# Mutating a minibinder against a Nevskia cobalt transporter protein

The target is the substrate-binding protein of a cobalt ABC transporter from Nevskia.

Target sequence: MSSPVRFRHLAVLGLLFAAGSSQAHQIWIEQDAKGAALYFGEFRLNLHEDSPGILDKLAKPAGLLIAADGEEQAVVLEKKTTEYVLASRATKGQSLLVEDLAYPVREARGELGLTGKMLWVPHARYVSDLAARKPKLALDIVPTGEAGAFRVYWNGEAVPGAKVEVVAMSGWSREVAADETGTIHALLPWRGRYLLLSHHTEKTPGEAGGKPYDFITHTSTLSFELAKGDQSPPVPPLAAPSL

Starting binder: MLKEELLKEGEVEFEYKGYIFNLQLLPLVKGEYFVPLTIKEKDDKEGDTKHRWSIVSKDPDDVIDDALDLAINFV

Folding the sequences together gives this model.
Amino acid sequence: MSSPVRFRHLAVLGLLFAAGSSQAHQIWIEQDAKGAALYFGEFRLNLHEDSPGILDKLAKPAGLLIAADGEEQAVVLEKKTTEYVLASRATKGQSLLVEDLAYPVREARGELGLTGKMLWVPHARYVSDLAARKPKLALDIVPTGEAGAFRVYWNGEAVPGAKVEVVAMSGWSREVAADETGTIHALLPWRGRYLLLSHHTEKTPGEAGGKPYDFITHTSTLSFELAKGDQSPPVPPLAAPSL
Amino acid sequence: MLKEELLKEGEVEFEYKGYIFNLQLLPLVKGEYFVPLTIKEKDDKEGDTKHRWSIVSKDPDDVIDDALDLAINFV
């Protein structure tokens, strides 16, 4: 048996899940018939943070639509109670992107084995299909056009050995490492929603908004839906937002 | 004890019969609780992480007991 080092303050009456648990939060985009939404929380746990609350820490989420031919268009985001609604949706060959370059510096509490002051830079990409895409985000995970094959980029360069967590909407997951071309090969056993998740840490101290930080962590997600395949195991119940 | 730790800390991790279990006591929006579990074979770093969860109940004792039963019965 192992004991985690993380801080979890109890109280059945007022249970708190502080940022900095062993499972780091992410942002990601989902699209359905009603449109596209950005969530902040934990995909595996079906947890969407709310406003007022932790969703408000996304200071300047900025949206982008990239067409199949590479043309870019800014996308307006409207904050709601548990998501941001995107004004555009992705059609064939397109991507929706969101990133926040102004997330407040915070104390890391063991995420990814890190402690100290963290500048966290979240990125999200949604694709409406798995045709090949060119990278755009600083840390980016893109489909290659080959079934189950995705490539990880850092500042436009493929990242051999990059670790990617492949997460199905049921919460099943598997970590895979990219090969020497920066490509991962993901097992996608069921139809339904998926999230690919990767991190990149720069251990260079600095300042943002007048606050010192010890390191920068980028967290990037790629979300998509598979229309075909075996029926997914159930999706977990909606978790309550954190305090 | 695992149950007391989960009630007090909101999370517990333990090994049982070659698997690592991580359990979290999470609230749901209607004042109920559940306990999601991640399950991974101890010495298989490349293997799957499986995900299960307890019944939903307003009584945290019930959901914890169910989650511990799920862990025991997984193996």
């Amino acid at each position: 048996m192992s004991s985690p080092v993380r801080f979890r303050h109890l109280a059945v009456l007022g249970l708190l899940f502080a940022a900095g648990s062993s499972q780091a939060h992410q942002i990601w985009i989902e699209q359905d018939a009603k449109g596209a939404a950005l969530y902040f929380g934990e995909f595996r746990l079906n947890l969407h943070e709310d406003s007022p609350g932790i969703l408000d820490k996304l200071a300047k989420p900025a949206g982008l639509l990239i067409a199949a031919d590479g043309e870019e268009q800014a996308v307006v985001l409207e904050k709601k109670t548990t998501e941001y609604v995107l004004a555009s949706r992705a059609t064939k060959g397109q991507s929706l992107l969101v990133e926040d370059l102004a997330y407040p510096v915070r104390e890391a509490r063991g995420e990814l084995g890190l402690t100290g002051k963290m500048l966290w830079v979240p990125h999200a990409r949604y694709v409406s299909d798995l045709a090949a895409r060119k990278p755009k985000l600083a840390l980016d995970i893109v489909p290659t056009g080959e079934a189950g094959a995705f490539r990880v980029y850092w500042n436009g360069e493929a990242v051999p050995g990059a670790k990617v967590e492949v997460v199905a909407m049921s919460g099943w997951s598997r970590e895979v490492a990219a090969d020497e071309t920066g490509t991962i090969h993901a097992l996608l056993p069921w139809r339904g929603r998926y999230l690919l998740l990767s991190h990149h840490t720069e251990k260079t101290p600095g300042e943002a908004g007048g606050k010192p930080y010890d390191f920068i962590t980028h967290t990037s997600t790629l979300s998509f839906e598979l229309a075909k395949g075996d029926q997914s195991p159930p999706v977990p119940p909606l978790a309550a937002p954190s305090l | 004890m695992l149950k007391e730790e989960l009630l007090k800390e909101g999370e517990v991790e333990f090994e049982y019969k070659g698997y690592i279990f991580n359990l979290q006591l999470l609230p749901l929006v209607k004042g109920e609780y559940f306990v999601p579990l991640t399950i991974k074979e101890k010495d298989d770093k490349e293997g799957d992480t499986k995900h299960r969860w307890s019944i939903v109940s307003k009584d945290p004792d019930d959901v914890i007991d169910d989650a511990l039963d799920l862990a025991i019965n997984f193996v």

All structures and outcomes here are computed predictions, with no laboratory measurement behind them.

## 1. V29I/T49S

Which way does predicted binding move with V29I/T49S?

Result: Sharply downward, with no reliable placement on the target. The starting binder remains the parent, the best design so far. Its loop residue Val29 grazes target Ala240, and its strand residue Thr49 shares a backbone hydrogen bond with target Ser173. Serine could make that bond too, so the contacts leave the drop unexplained.

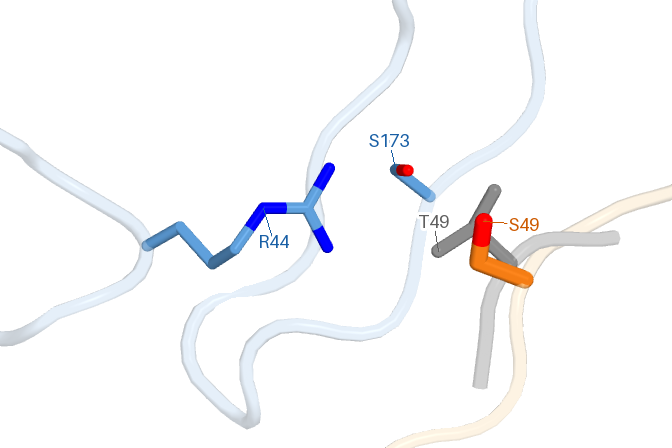
T49S near target Arg44 and Ser173, with the old side chain gray, the new one orange and target residues blue. In every panel, a dashed line is a polar contact in that particular model; a bond that most other predictions lack is treated as absent in the text.

## 2. K8E/V29K/H51N

Would K8E/V29K/H51N strengthen the modelled grip?

Result: No, it weakens it. The binder shifts, and its Asn51 keeps histidine's contacts with target Ser170 and Gly171 but loses Arg44 and Pro236, perhaps for lack of a ring. Binder positions 8 and 29 make little contact before or after.

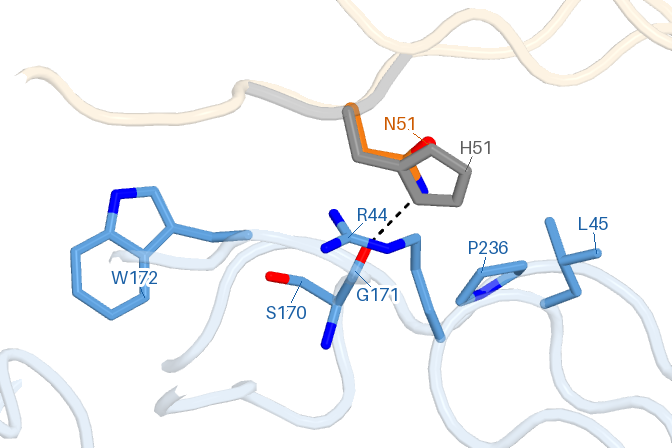
H51N with target Arg44, Ser170, Gly171 and Pro236.

## 3. E11R/E13L/E46D

Is E11R/E13L/E46D expected to strengthen, weaken or preserve binding?

Result: Weaken it greatly, leaving the pose uncertain. The parent's Glu11 and Glu46 only skim the target and its Glu13 has no stable contact, so no clear cause emerges.

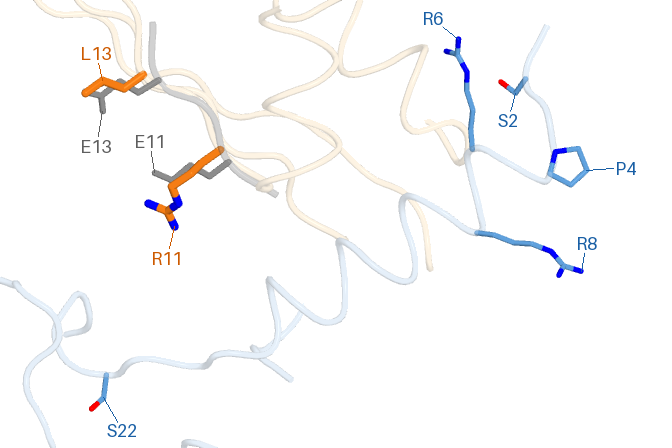
E11R/E13L with target Arg6, Arg8 and Ser22.

## 4. E46D/D48I/V56T

Where does E46D/D48I/V56T take predicted binding?

Result: Upward, and this mutant becomes the parent. Binder Asp48 had a salt bridge with target Arg174 and a hydrogen bond with Trp172. Ile48 gives up both and rests against Arg174, whose long side chain offers some nonpolar surface. Binder Asp46 stays peripheral, and Thr56 loses valine's faint contact with target Pro237.

The pose shifts, adding backbone hydrogen bonds from binder Gly47 to target Glu175 and from binder Val29 to target Leu238. These may outweigh the lost salt bridge, though no single mutation can be credited.

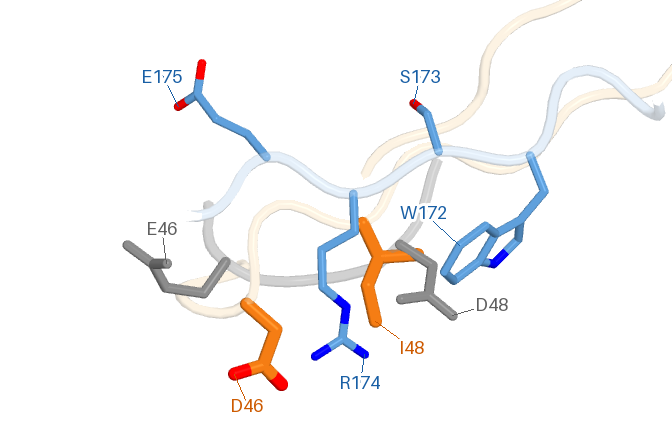
D48I/E46D beside target Trp172, Arg174 and Glu175.

## 5. L26N/D46E

Would L26N/D46E tighten the predicted hold?

Result: No, it loosens it considerably. Binder Leu26 lies against Leu45 in a target helix, a hydrophobic contact that polar asparagine hardly maintains. Binder Thr38 also loses target Arg44. These losses plausibly outweigh binder Glu46's new backbone hydrogen bond to target Arg174.

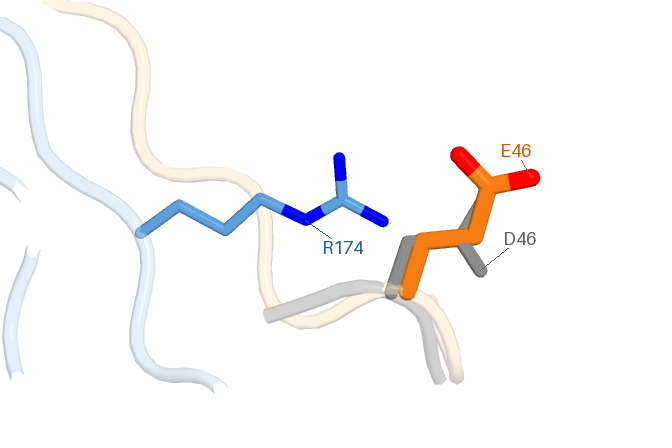
D46E beside target Arg174.

## 6. K8P/L28V/H51W

What is the best estimate for binding with K8P/L28V/H51W?

Result: Much weaker, with no trustworthy pose. The parent's Leu28 touches target Pro237, and its His51 sits among target Arg44, Gly171, Trp172 and Pro236. Tryptophan may be too bulky there, but Pro8 could also disrupt the binder's first helix.

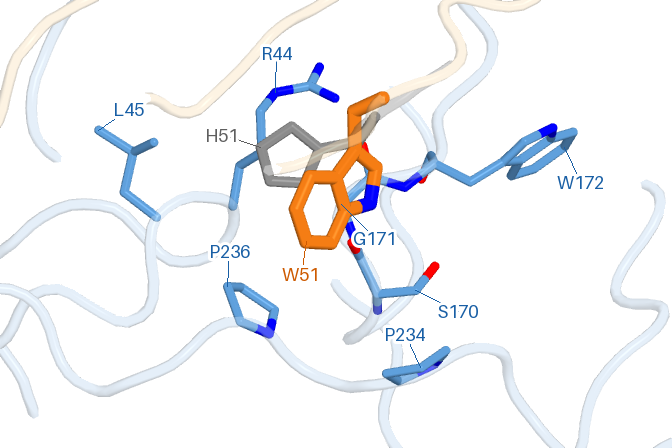
H51W among target Arg44, Gly171, Trp172 and Pro236.

## 7. Q24M/H51N

Which way does computed binding go with Q24M/H51N?

Result: Steeply downward. In a shifted pose, binder Met24 gains packing on target Leu45, and binder Thr49 replaces Thr38 against target Arg44. However, binder Asn51 loses target Arg44, Trp172 and Pro236, again suggesting that histidine fits this site better.

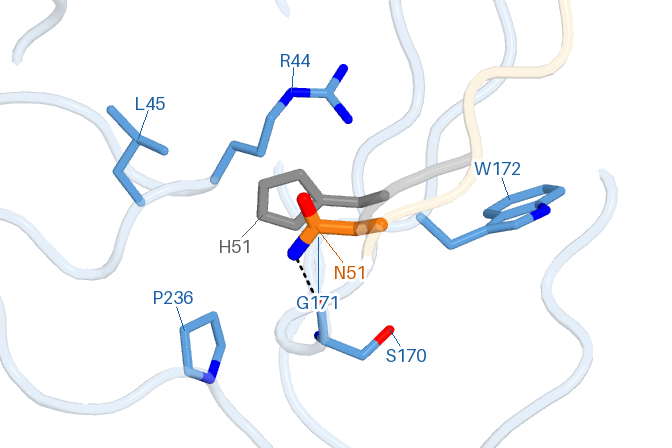
H51N with target Arg44, Trp172 and Pro236.

## 8. Y33L/D46N

Would Y33L/D46N improve the modelled grip?

Result: No, it is far weaker, and the docking is unresolved. The parent's Tyr33 has no lasting target contact, and its Asp46 only brushes target Arg174 and Glu175. These contacts do not account for the loss.

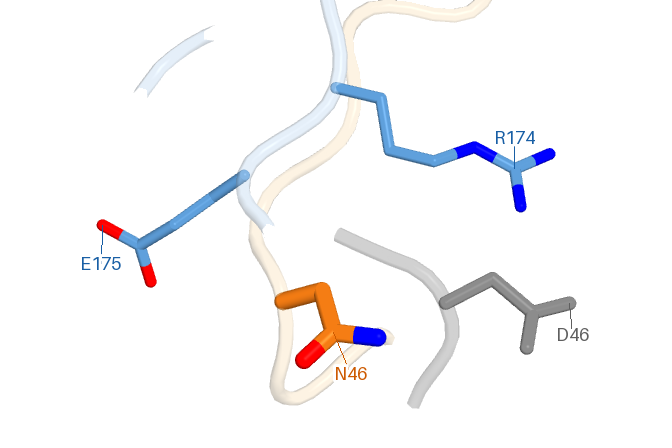
D46N near target Arg174 and Glu175.

## 9. L7F/L25I/D46S

Is L7F/L25I/D46S predicted to strengthen, weaken or preserve binding?

Result: Weaken it severely, with no convincing pose. Binder Leu7, in a helix, and Leu25, in a strand, have no regular target contact, and Asp46 is marginal. Reshaping the leucines might disturb the binder's own fold.

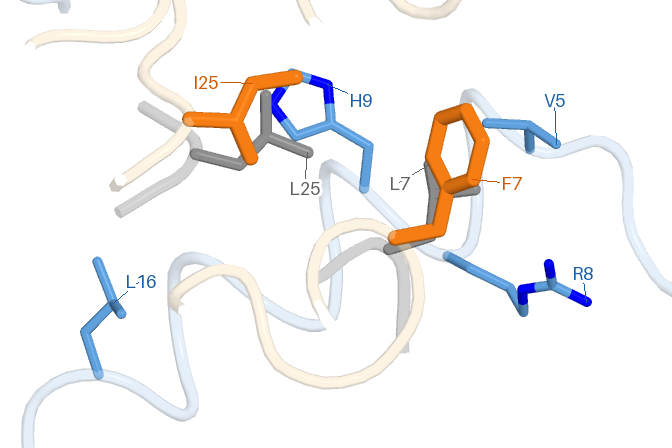
L7F/L25I with target Val5, Arg8, His9 and Leu16.

## 10. E9F/W53V

In which direction does E9F/W53V move predicted binding?

Result: Far downward, and the binder cannot be placed reliably. The parent's Glu9 only grazes target Ala19, but its Trp53 spans target Pro234, Val235, Pro236 and Pro237. Aromatic rings pack well against prolines, and valine is probably too small to cover this stretch.

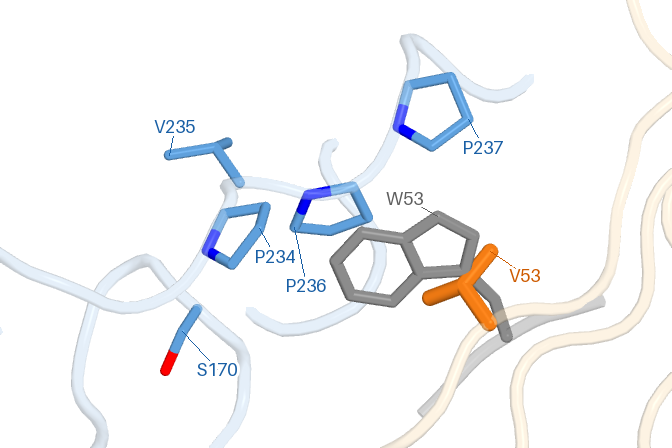
W53V beside target Pro234 through Pro237.

## 11. V29K/T38S/W53F

Would V29K/T38S/W53F strengthen predicted binding?

Result: No, it falls heavily, and the pose is in doubt. The parent's Val29 meets target Leu238, and its Thr38 meets target Arg44. Ser38 lacks threonine's methyl group and Phe53 offers the target prolines less surface than tryptophan; either could contribute.

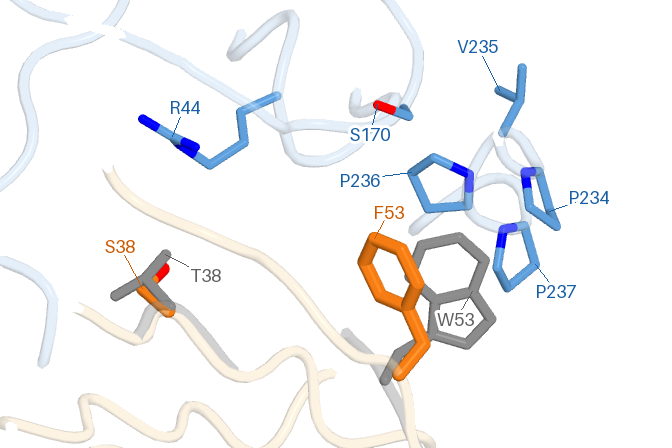
W53F/T38S with target Arg44 and Pro234 through Pro237.

## 12. G10A/I48P/D59A

How is binding estimated to fare with G10A/I48P/D59A?

Result: It weakens greatly, with no dependable pose. Binder loop residues Gly10 and Asp59 make no consistent target contact, whereas Ile48 leans on target Arg174. Proline at 48 may distort the binder strand that pairs with the target.

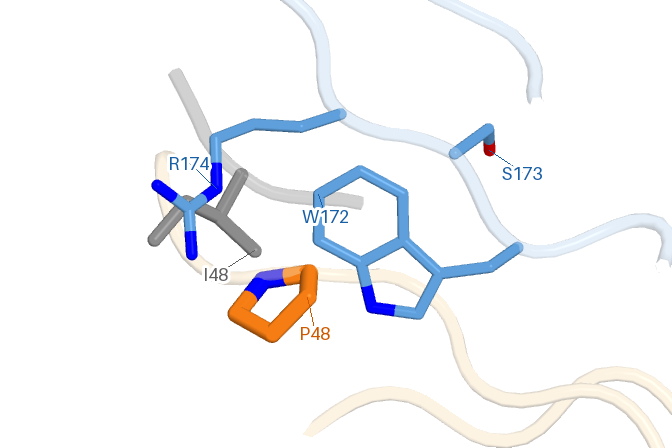
I48P beside target Trp172, Ser173 and Arg174.

## 13. L28S/V29K

Which way does modelled binding move with L28S/V29K?

Result: Upward, making this mutant the parent. Binder Lys29 keeps valine's backbone bond and packing with target Leu238 and adds a salt bridge to target Asp50. Binder Ser28 gives up leucine's packing on target Pro237, and binder Phe34 gains target Ala239 as the pose shifts.

The new charge pair may help, but V29K also appears in mutants 2 and 11, so its value probably depends on the accompanying residues.

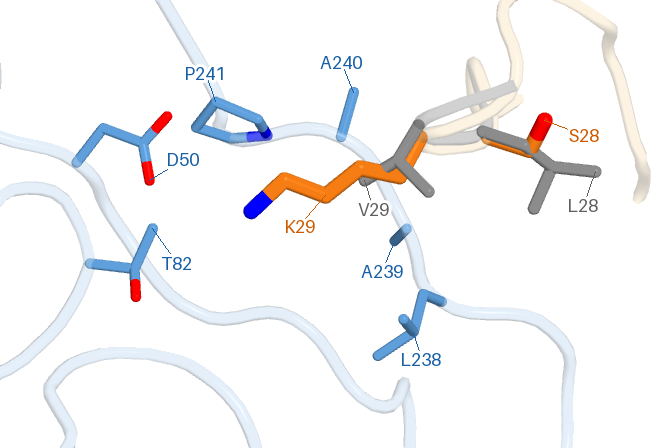
V29K/L28S with target Asp50, Leu238, Ala239 and Ala240.

## 14. P27E/F34Y

Would P27E/F34Y firm up the predicted grip?

Result: No, it stays roughly level, and the parent is retained. Binder Glu27 keeps the backbone bond to target Ala240 but moves its packing to Arg8. Binder Tyr34 holds target Pro237 and loses Ala239, while binder His51 gains a backbone bond to target Trp172. Gains and losses in the shifted pose appear to cancel.

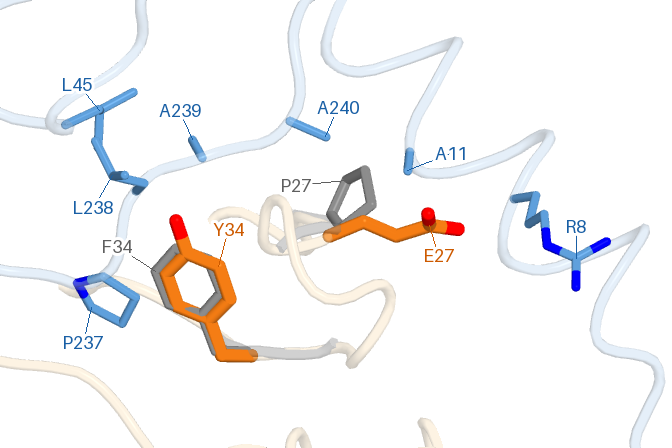
P27E/F34Y with target Arg8, Pro237, Ala239 and Ala240.

## 15. E11M/T49I

Is E11M/T49I expected to strengthen, weaken or preserve binding?

Result: Weaken it. Binder Ile49 keeps the backbone bond to target Ser173 and adds packing on Glu175, while binder position 11 remains without firm contact. The pose moves, but the contacts offer no explanation for the decline.

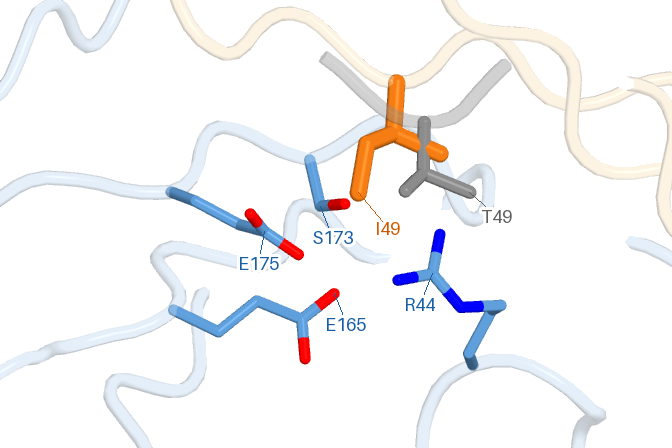
T49I beside target Ser173 and Glu175.

## 16. E15Q/I20E/K50V

Where does computed binding go with E15Q/I20E/K50V?

Result: A long way down. Binder Lys50 lies against target Trp172, which the shorter valine no longer reaches, and binder Leu26 loses target Leu45 as the pose shifts. Binder positions 15 and 20 lack stable target contacts, though a charge replacing Ile20 could unsettle the fold.

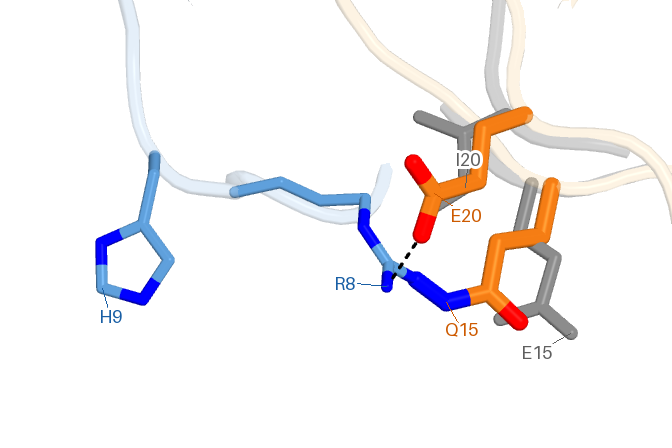
E15Q/I20E with target Arg8 and His9.

## 17. T49Y/W53L

Would T49Y/W53L strengthen the modelled hold?

Result: No, it weakens it markedly. Binder Tyr49 keeps the backbone bond to target Ser173 and packs against it, but binder Leu53 touches only Pro236 of the proline-rich loop. In the shifted pose, binder Pro36 loses target Leu45, and binder His51 loses target Arg44 and Pro236. Tryptophan's breadth may help seat these neighbors.

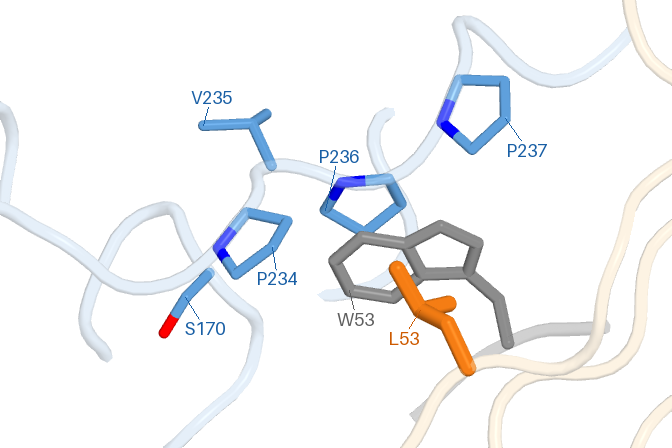
W53L beside target Pro234 through Pro237.

## 18. E11R/F34T

What is the binding estimate for E11R/F34T?

Result: Far weaker, with no credible pose. The parent's Glu11 has no persistent target contact, while its Phe34 covers target Pro237 and Ala239. Threonine may be too small there, though the charge reversal at binder position 11 could also matter.

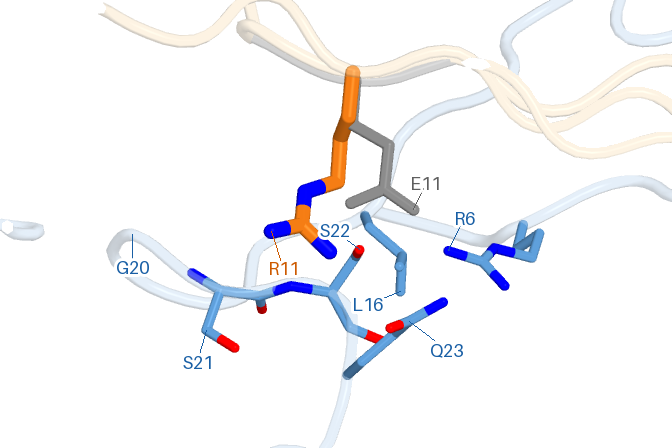
E11R near target Arg6, Ser22 and Gln23.

## The best design and what the target favors

Mutant 13 is the best overall, carrying L28S/V29K/E46D/D48I/V56T. It has a confidently modelled interface and is predicted to bind far better than the starting binder.

Final binder: MLKEELLKEGEVEFEYKGYIFNLQLLPSKKGEYFVPLTIKEKDDKDGITKHRWSITSKDPDDVIDDALDLAINFV

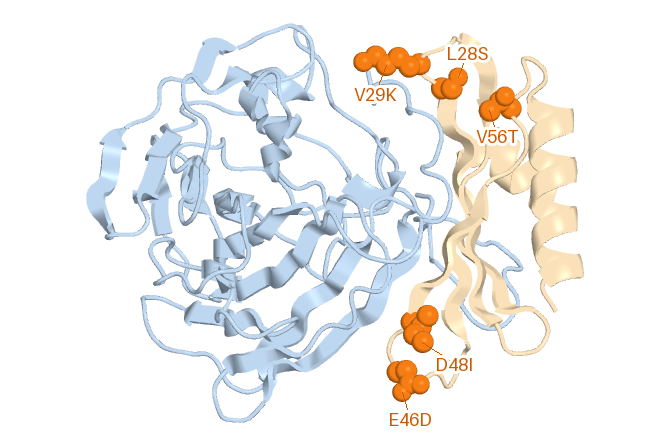
The final complex, with the target pale blue, the binder pale orange and side chains differing from the start as orange spheres.

The predictions favor backbone pairing at two sites: binder Gly47 and Thr49 with target Glu175 and Ser173, and binder Pro27 and Lys29 with target Ala240 and Leu238. Along the first, binder Ile48 and Lys50 supply packing against target Arg174 and Trp172. At the second, Lys29, accompanied by the small Ser28, reaches the negative charge of target Asp50.

The target's proline-rich loop appears to want rings: binder Trp53 across Pro234 to Pro237, His51 between Pro236 and Arg44, and phenylalanine or tyrosine at binder position 34. The target helix favors nonpolar binder Leu26 and Pro36 against its Leu45, and binder Thr38 against its Arg44.

The predictions argue against shrinking binder Trp53 or Phe34, replacing His51 or Thr49, making position 26 polar, or putting proline at 48. Every mutant combines mutations, so each single-position preference remains an inference.